Engineer: The target is a cyanobacterial DUF1311 domain-containing protein, and the site is a largely helical surface that mixes acidic side chains with aromatic ones and exposed loop backbone. How does a nanobody cover the greasy parts while satisfying the polar ones?

The target sequence is: MQANSANSSSQSNPRSGAIDCSNPQTQQEMNQCAAQGYENADRELQAMYQQMQGQMSDNARSQLETAQKEWVEFRTAECHLEAKANEGGSMYPTVLYRCMERVTRDRMKQLQEQVNVKRQIVN

The starting nanobody is: QVQLQESGGGLVQAGGSLRLSCAASGSTISNKPVGWYRQAPGKQREFVAISIGGYTNYAGSVKGRFTISRDNAKNTVYLQMNSLEPEDTAVYYCNVGSSFGMYWGQGTQVTVSA

This is the structural model for those sequences.
């Protein structure tokens, strides 16, 4: 029995990223660590995306915005599909967020290739 | 940084209904996972419902009785709880984004009496 569970109603401080994600021990910890991994990847993608937008013409920026909006919808649909086998279960958030991290990092690779292409990124 | 505020909890008779609200500020909830979790005394926090895009998923124990929804214009997440049972008694938490450990509300108590 985890005494930590008894203190959940007063958990105003503890969970701001203090979990050791090198070896999560419970399903709750696995869920939190998967979410952290996704958030880190999403934050990195947002930074790359914003930098790209700052270097583009208005027309190219508009096309990138459309592509990125549709890609976000793809990420959502793909990862719900991948997590479907865990529907209704405690593992669903872990599977969902690990997929979202992976798909996000794949997108970063795709955008990095576009950064290497001359006219879309920089002079 | 997202700030979350749950409301709508309270005491309700078995078989009754409650609607929980979770107002978010500091970031939009559009295109982010939003979810509800609950924790009864002496138990681990458990998953209740999650919504992302147009997709929803529910824990088996609440499927058919609870409905998660959101209003992106109001930046708010809802949990409609019907046919409440004493076993639903818990503190209910919402989260948004990297929701399972990074952005949680303070919780709202739901107590279902027999």
């Amino acid at each position: 029995m985890q005494a930590n569970s008894a203190n959940s109603s007063s958990q105003s401080n503890p969970r701001s990223g203090a979990i050791d994600c090198s070896n999560p021990q419970t399903q709750q910890e696995m869920n939190q660590c998967a979410a952290q991994g996704y958030e880190n990847a999403d934050r990195e993608l947002q930074a790359m995306y914003q930098q790209m937008q700052g270097q583009m013409s208005d027309n190219a920026r508009s096309q990138l915005e459309t592509a990125q909006k549709e890609w976000v919808e793809f990420r959502t649909a793909e990862c719900h599909l991948e997590a479907k086998a865990n529907e209704g279960g405690s593992m669903y958030p872990t599977v969902l967020y690990r997929c979202m991290e992976r798909v996000t990092r794949d997108r970063m690779k795709q955008l990095q290739e576009q950064v290497n292409v001359k006219r879309q990124i920089v002079n | 940084q997202v700030q979350l505020q749950e409301s709508g909890g309270g005491l309700v008779q078995a078989g009754g209904s409650l609607r929980l609200s979770c107002a978010a500020s500091g970031s939009t909830i559009s295109n982010k996972p939003v979810g509800w979790y609950r924790q009864a005394p002496g138990k681990q926090r458990e998953f209740v419902a999650i919504s992302i895009g147009g997709y929803t998923n529910y824990a088996g124990s609440v499927k058919g009785r609870f409905t998660i929804s959101r209003d992106n214009a109001k930046n708010t997440v809802y949990l409609q709880m019907n046919s409440l049972e004493p076993e639903d008694t818990a503190v209910y938490y919402c989260n948004v984004g990297s929701s399972f450990g990074m952005y949680w509300g303070q919780g709202t108590q739901v107590t279902v009496s027999a």

Analyst: Initially, binder P33, F47 and I50 rest on target Y97, P93 and Y92 respectively. CDR2 also covers the target helix carrying T76 and H80, while CDR3 lies by target A35 and E39. Numbering is sequential along each chain, with no antibody scheme. All structures and effects here come from computation, not experiment. Each step is compared with the parent sequence, meaning the best design up to that point.

Engineer: Will the target be bound less tightly after F100V in CDR3?

Analyst: Yes, less tightly, the prediction says. Binder F100 has no stable target contact, yet the variant cannot be placed reliably, so the contacts leave this unexplained.

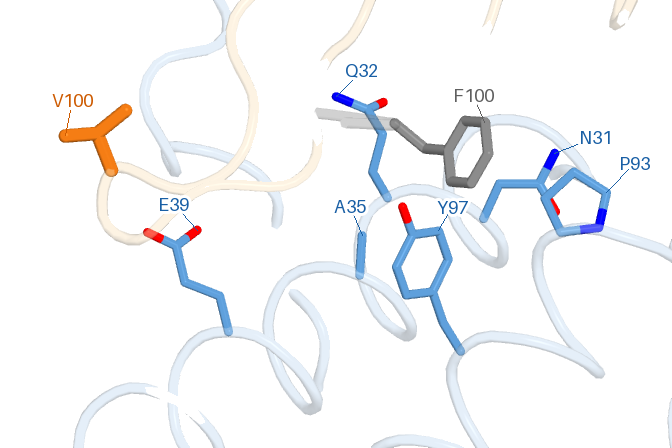
F100V overlaid on the parent's pose near target A35, E39 and Y97, with the old side chain gray, the new one orange and target residues blue. The close-ups each come from a single predicted structure, whose polar contacts are dashed; only those that persist from model to model count as bonds in the text.

Engineer: Does N31T in CDR1 cost us anything in binding?

Analyst: Yes, predicted binding is lost. Binder N31 also lacks a lasting contact, and the variant's placement is uncertain. Any role for the asparagine may be indirect, perhaps in shaping the loop.

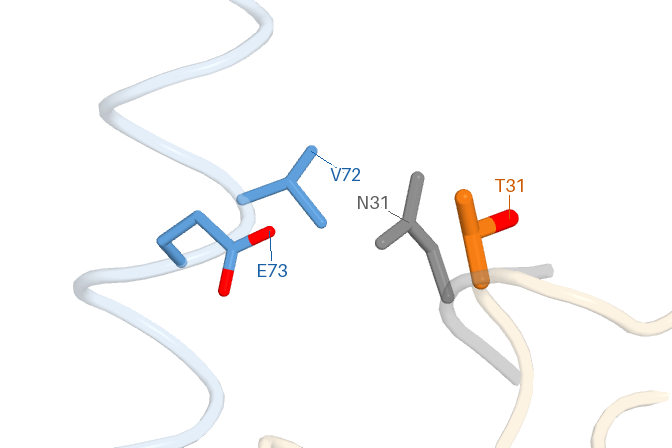
N31T overlaid on the parent's pose near target V72 and E73.

Engineer: Do P33H, N57L and G97E together reduce affinity?

Analyst: Yes, they reduce predicted affinity, and no dependable pose emerges. In the parent, P33 packs on target Y97 and binder G97 grazes it. N57, in CDR2, lies against target E87 and Y92 and hydrogen-bonds to the G88 backbone. Leucine's side chain cannot make that bond, but any of the three replacements could be responsible.

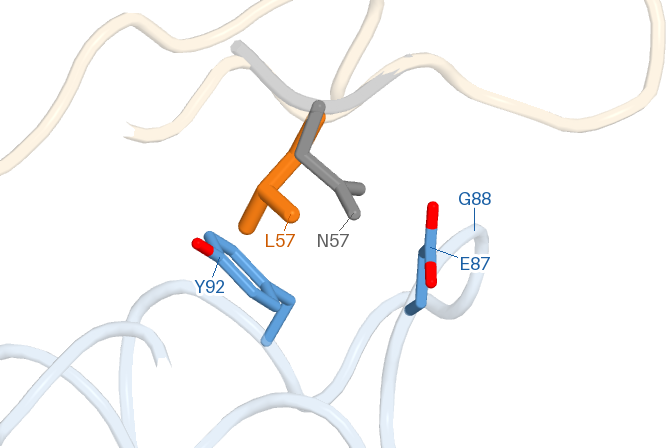
N57L overlaid on the parent's pose near target E87, G88 and Y92.

Engineer: Will the target be held less tightly with P33L and I52V?

Analyst: Yes, the modelled hold is weaker, with no trustworthy pose. Binder I52 sits against target T76, H80 and M100, and valine is one carbon smaller. Leucine also removes the rigid proline ring beside target Y97. The two effects cannot be separated.

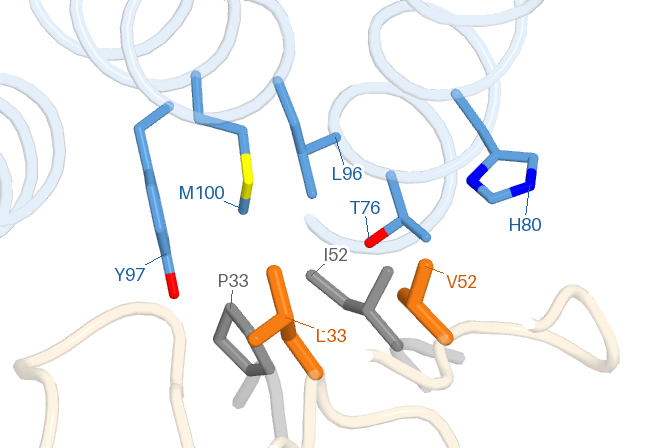
I52V and P33L with target T76, H80, Y97 and M100.

Engineer: Is there a binding cost to I52Q?

Analyst: No, it gains predicted binding. The pose shifts, and glutamine keeps the packing on target T76 and H80, gives up M100 and adds a hydrogen bond to H80. This patch appears to suit a side chain with carbons for packing and a polar tip for the histidine. I52Q enters the parent sequence.

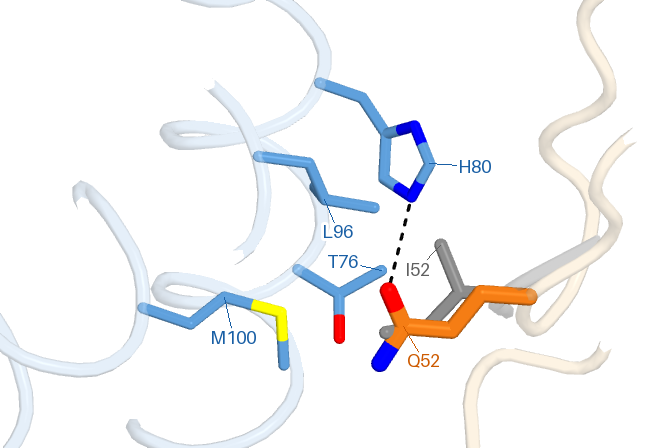
I52Q with target T76, H80, L96 and M100.

Engineer: Do N57M, G97L and F100Y lower affinity?

Analyst: Yes, computed affinity falls sharply, and the binder has no convincing placement. Methionine lacks the amide that N57 offers to target G88. Binder G97 now makes a backbone hydrogen bond to target Y97, which a leucine might disturb, while F100 has no regular partner. The blame cannot be assigned to one replacement.

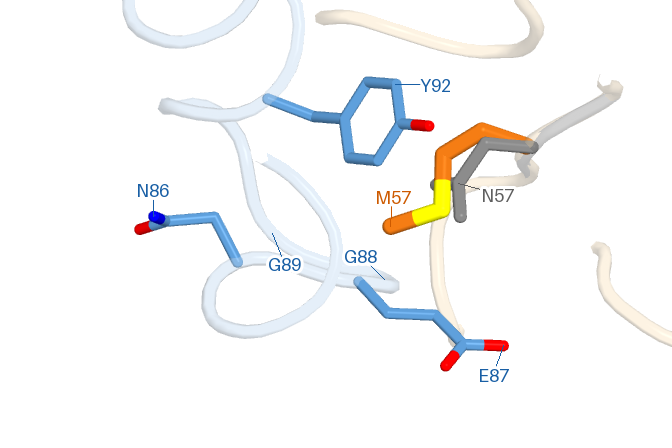
N57M overlaid on the parent's pose near target E87, G88 and Y92.

Engineer: Will binding be looser after Q52M and S98K?

Analyst: Yes, it is predicted to be much looser, with the pose unresolved. Methionine has about glutamine's length but no amide for target H80. Binder S98 only skims target Y38 and E39 in this parent. Lysine might seem a good match for that acid, but the pair shows no benefit from it.

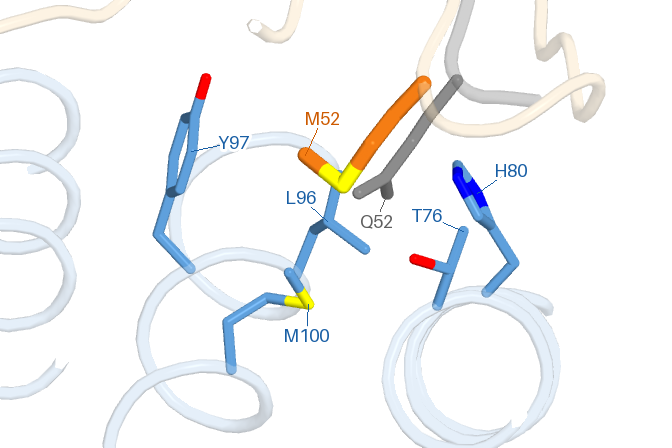
Q52M with target T76, H80 and M100.

Engineer: Do G97V and S99G in CDR3 cost us anything?

Analyst: No, they bring a large predicted gain. Valine trades glycine's backbone bond for packing against target A35, Y38, E39 and Y97. Binder position 99 goes from brushing target E39 to a backbone hydrogen bond with D42. Plausibly valine fills a hollow between the tyrosines while glycine lets the loop turn toward the aspartate. The credit belongs to the pair, and both are carried forward.

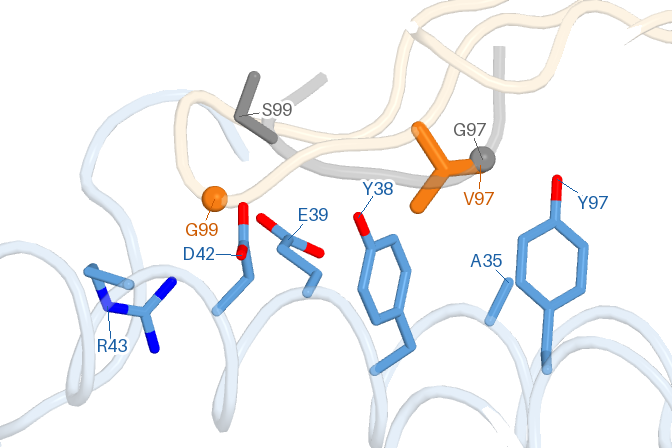
G97V and S99G with target A35, Y38, E39, D42 and Y97.

Engineer: Do A59Q and S98Q reduce affinity?

Analyst: No, they leave predicted affinity about as it is. Binder position 59 grazes target G88 either way, and position 98 keeps only a light touch on E39. As the pose shifts, binder Y37 picks up target Q28 and binder M102 picks up target N31. Meanwhile M102 leaves target Q36, G99 loses its bond to D42, and Q52 loses the M100 contact it had regained. These changes seem to cancel, and the parent stays.

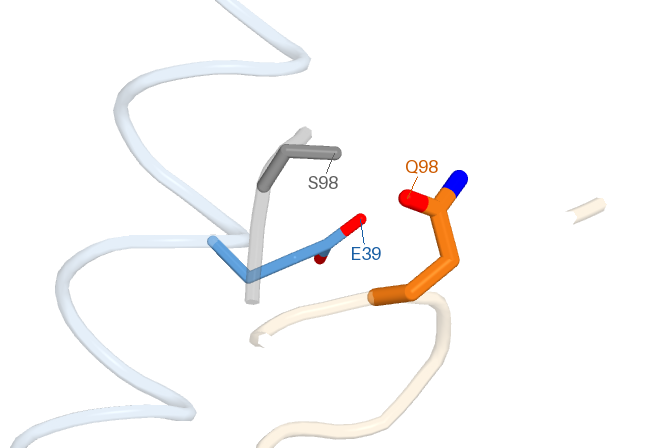
S98Q beside target E39, with the old binder overlaid on the new pose.

Engineer: Will the target be bound less tightly after G101E?

Analyst: Yes, far less tightly in the model. Binder G101 barely reaches target E39, and the variant actually gains a backbone hydrogen bond to it. That bond may be outweighed by putting one acid near another, or by losing glycine's flexibility.

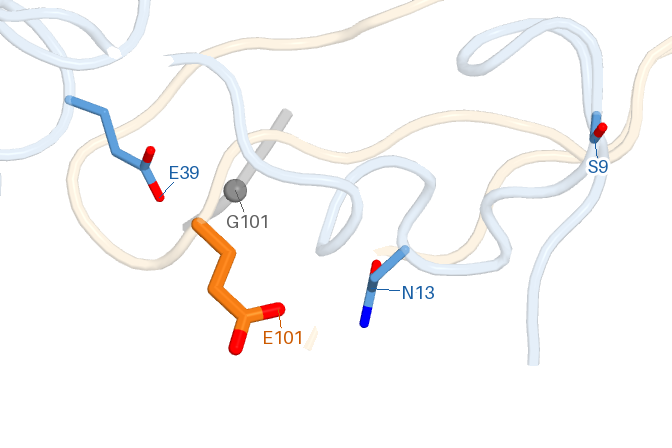
G101E with target S9, N13 and E39.

Engineer: Does Y58K in CDR2 cost any binding?

Analyst: No cost is predicted, and binding roughly holds. Both residues make only glancing contact with target G88. The pose moves and binder K63 loses its salt bridge to target E87, so that bridge may be dispensable. The parent is unchanged.

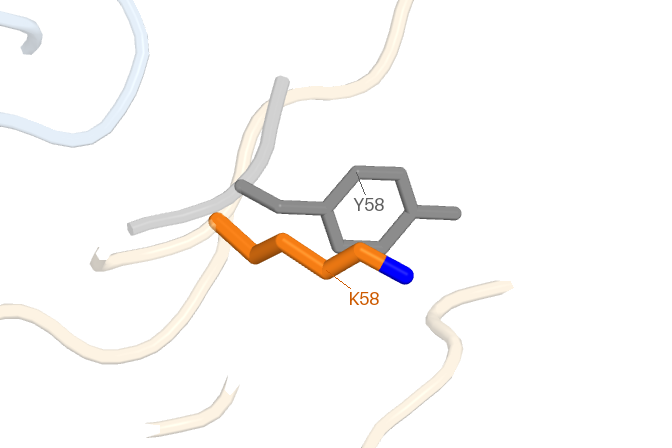
Y58K, with no target residue near enough to be drawn.

Engineer: Do S98T and G99S reduce affinity?

Analyst: Yes, they reduce the expected affinity. Threonine remains peripheral, while serine packs on target D42 in place of glycine's backbone bond. In the shifted pose, binder G101 gains a backbone bond to target E39, but V97 loses target A35, and M102 loses both A35 and Q36. This fits a role for glycine at 99, although threonine may contribute.

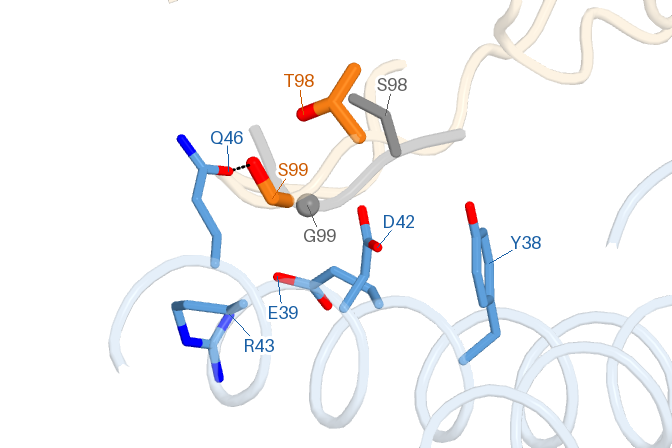
G99S and S98T with target Y38, E39 and D42.

Engineer: Will the grip be weaker with N95D and F100Y?

Analyst: Yes, it is predicted to be weaker. Binder N95 lightly touches target Y97, whereas aspartate finds no steady partner. Binder F100 packs on target Q46 in this parent, and tyrosine hardly reaches it. Both contacts fade, so either could matter.

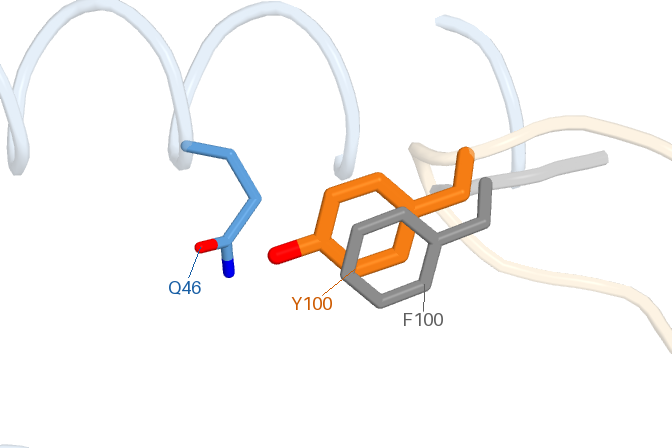
F100Y beside target Q46.

Engineer: Do we pay anything for N57Q and V97L?

Analyst: Yes, a great deal of predicted binding, and the pose becomes unreliable. Each replacement adds just one carbon. Glutamine may overshoot the target G88 backbone, and leucine may not fit where valine sits among target A35, Y38 and Y97. Neither is tested alone.

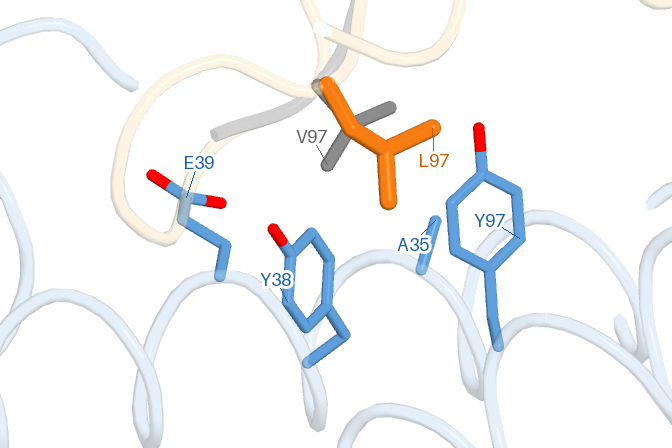
V97L overlaid on the parent's pose near target A35, Y38, E39 and Y97.

Engineer: Does N95F lower affinity?

Analyst: Yes, it lowers predicted affinity greatly, leaving no credible pose. An aromatic ring might look suited to target Y97, which the asparagine only brushes. The result suggests there is too little room for one at the base of CDR3.

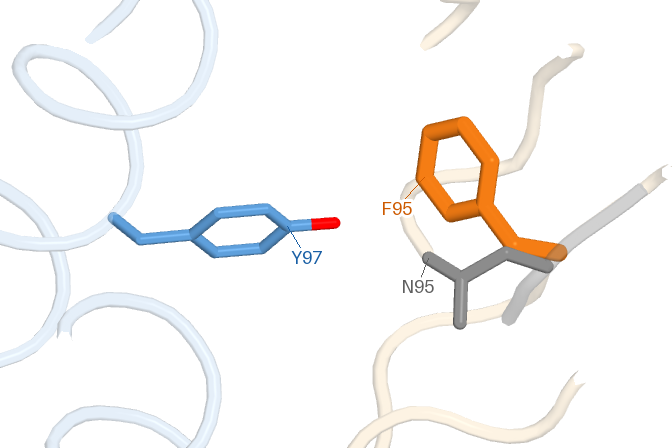
N95F overlaid on the parent's pose beside target Y97.

Engineer: Will the target be bound less tightly after Y58E, S98G and M102N?

Analyst: No, more tightly, as modelled. Binder position 58 still grazes target G88, and 98 still skims Y38, E39 and D42. At 102, methionine's packing on target A35 and Q36 gives way to light contact with A35 and E39. The contacts do not explain the gain, and no single replacement can claim it. All three join the parent sequence.

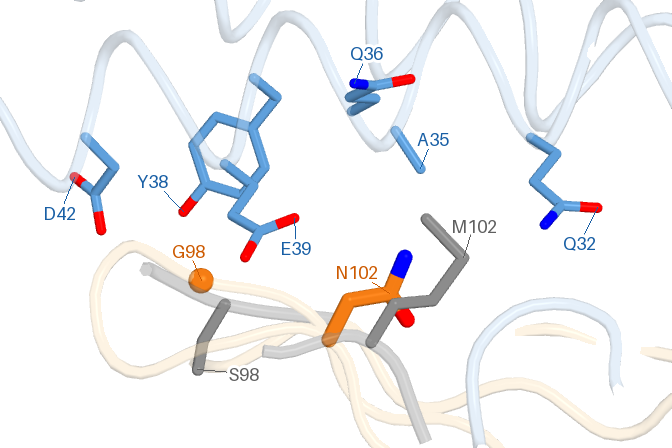
M102N and S98G with target A35, Q36, Y38, E39 and D42.

Engineer: Does G98D cost us anything?

Analyst: Yes, much of the predicted binding is lost. The pose shifts, and of glycine's light contacts with target Y38, E39 and D42, only E39 remains. Repulsion from the two target acids is a likely cause, since uncharged glutamine was tolerated here alongside A59Q.

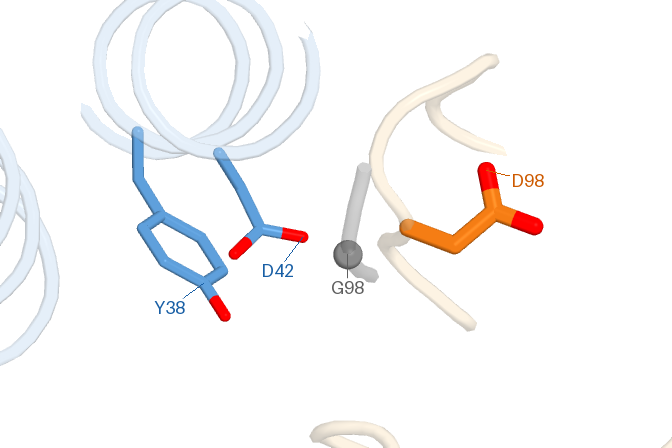
G98D with target Y38 and D42.

Engineer: Which design comes out best overall?

Analyst: The one carrying I52Q, Y58E, G97V, S98G, S99G and M102N. It is predicted to bind far better than the start, with a confidently modelled interface.

Its sequence is: QVQLQESGGGLVQAGGSLRLSCAASGSTISNKPVGWYRQAPGKQREFVAISQGGYTNEAGSVKGRFTISRDNAKNTVYLQMNSLEPEDTAVYYCNVVGGFGNYWGQGTQVTVSA

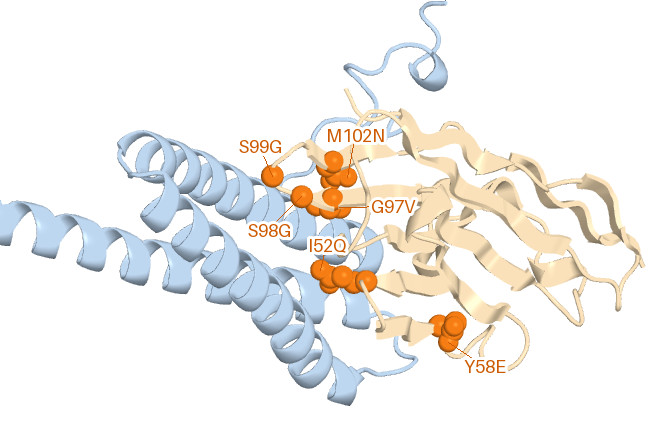
The final complex, with the target pale blue, the binder pale orange and side chains that differ from the start as orange spheres.

Engineer: So what does this target want from a binder?

Analyst: The predictions favor hydrophobic packing bordered by well-placed hydrogen bonds. Binder P33, F47 and I50 cover target Y92, P93 and Y97, and a compact valine at 97 fits against target A35, Y38 and Y97. Glutamine at 52 bonds to target T76 and H80, with binder Y55 packing alongside. Binder N57 and G60 hold the target G88 backbone, and glycine at 99 offers its own backbone to target D42. In the framework, Q44, R45 and K63 meet target T26, Q28 and E87 respectively.

Binder positions 58 and 59 look tolerant. The predictions argue against acids at 98 or 101, near the target's acidic helix, and against a bulky ring at 95. Every variant replacing N57, or putting leucine or glutamate at 97, also fares worse, though always with other replacements present. Even residues with no evident contact deserve care, as N31T and F100V show.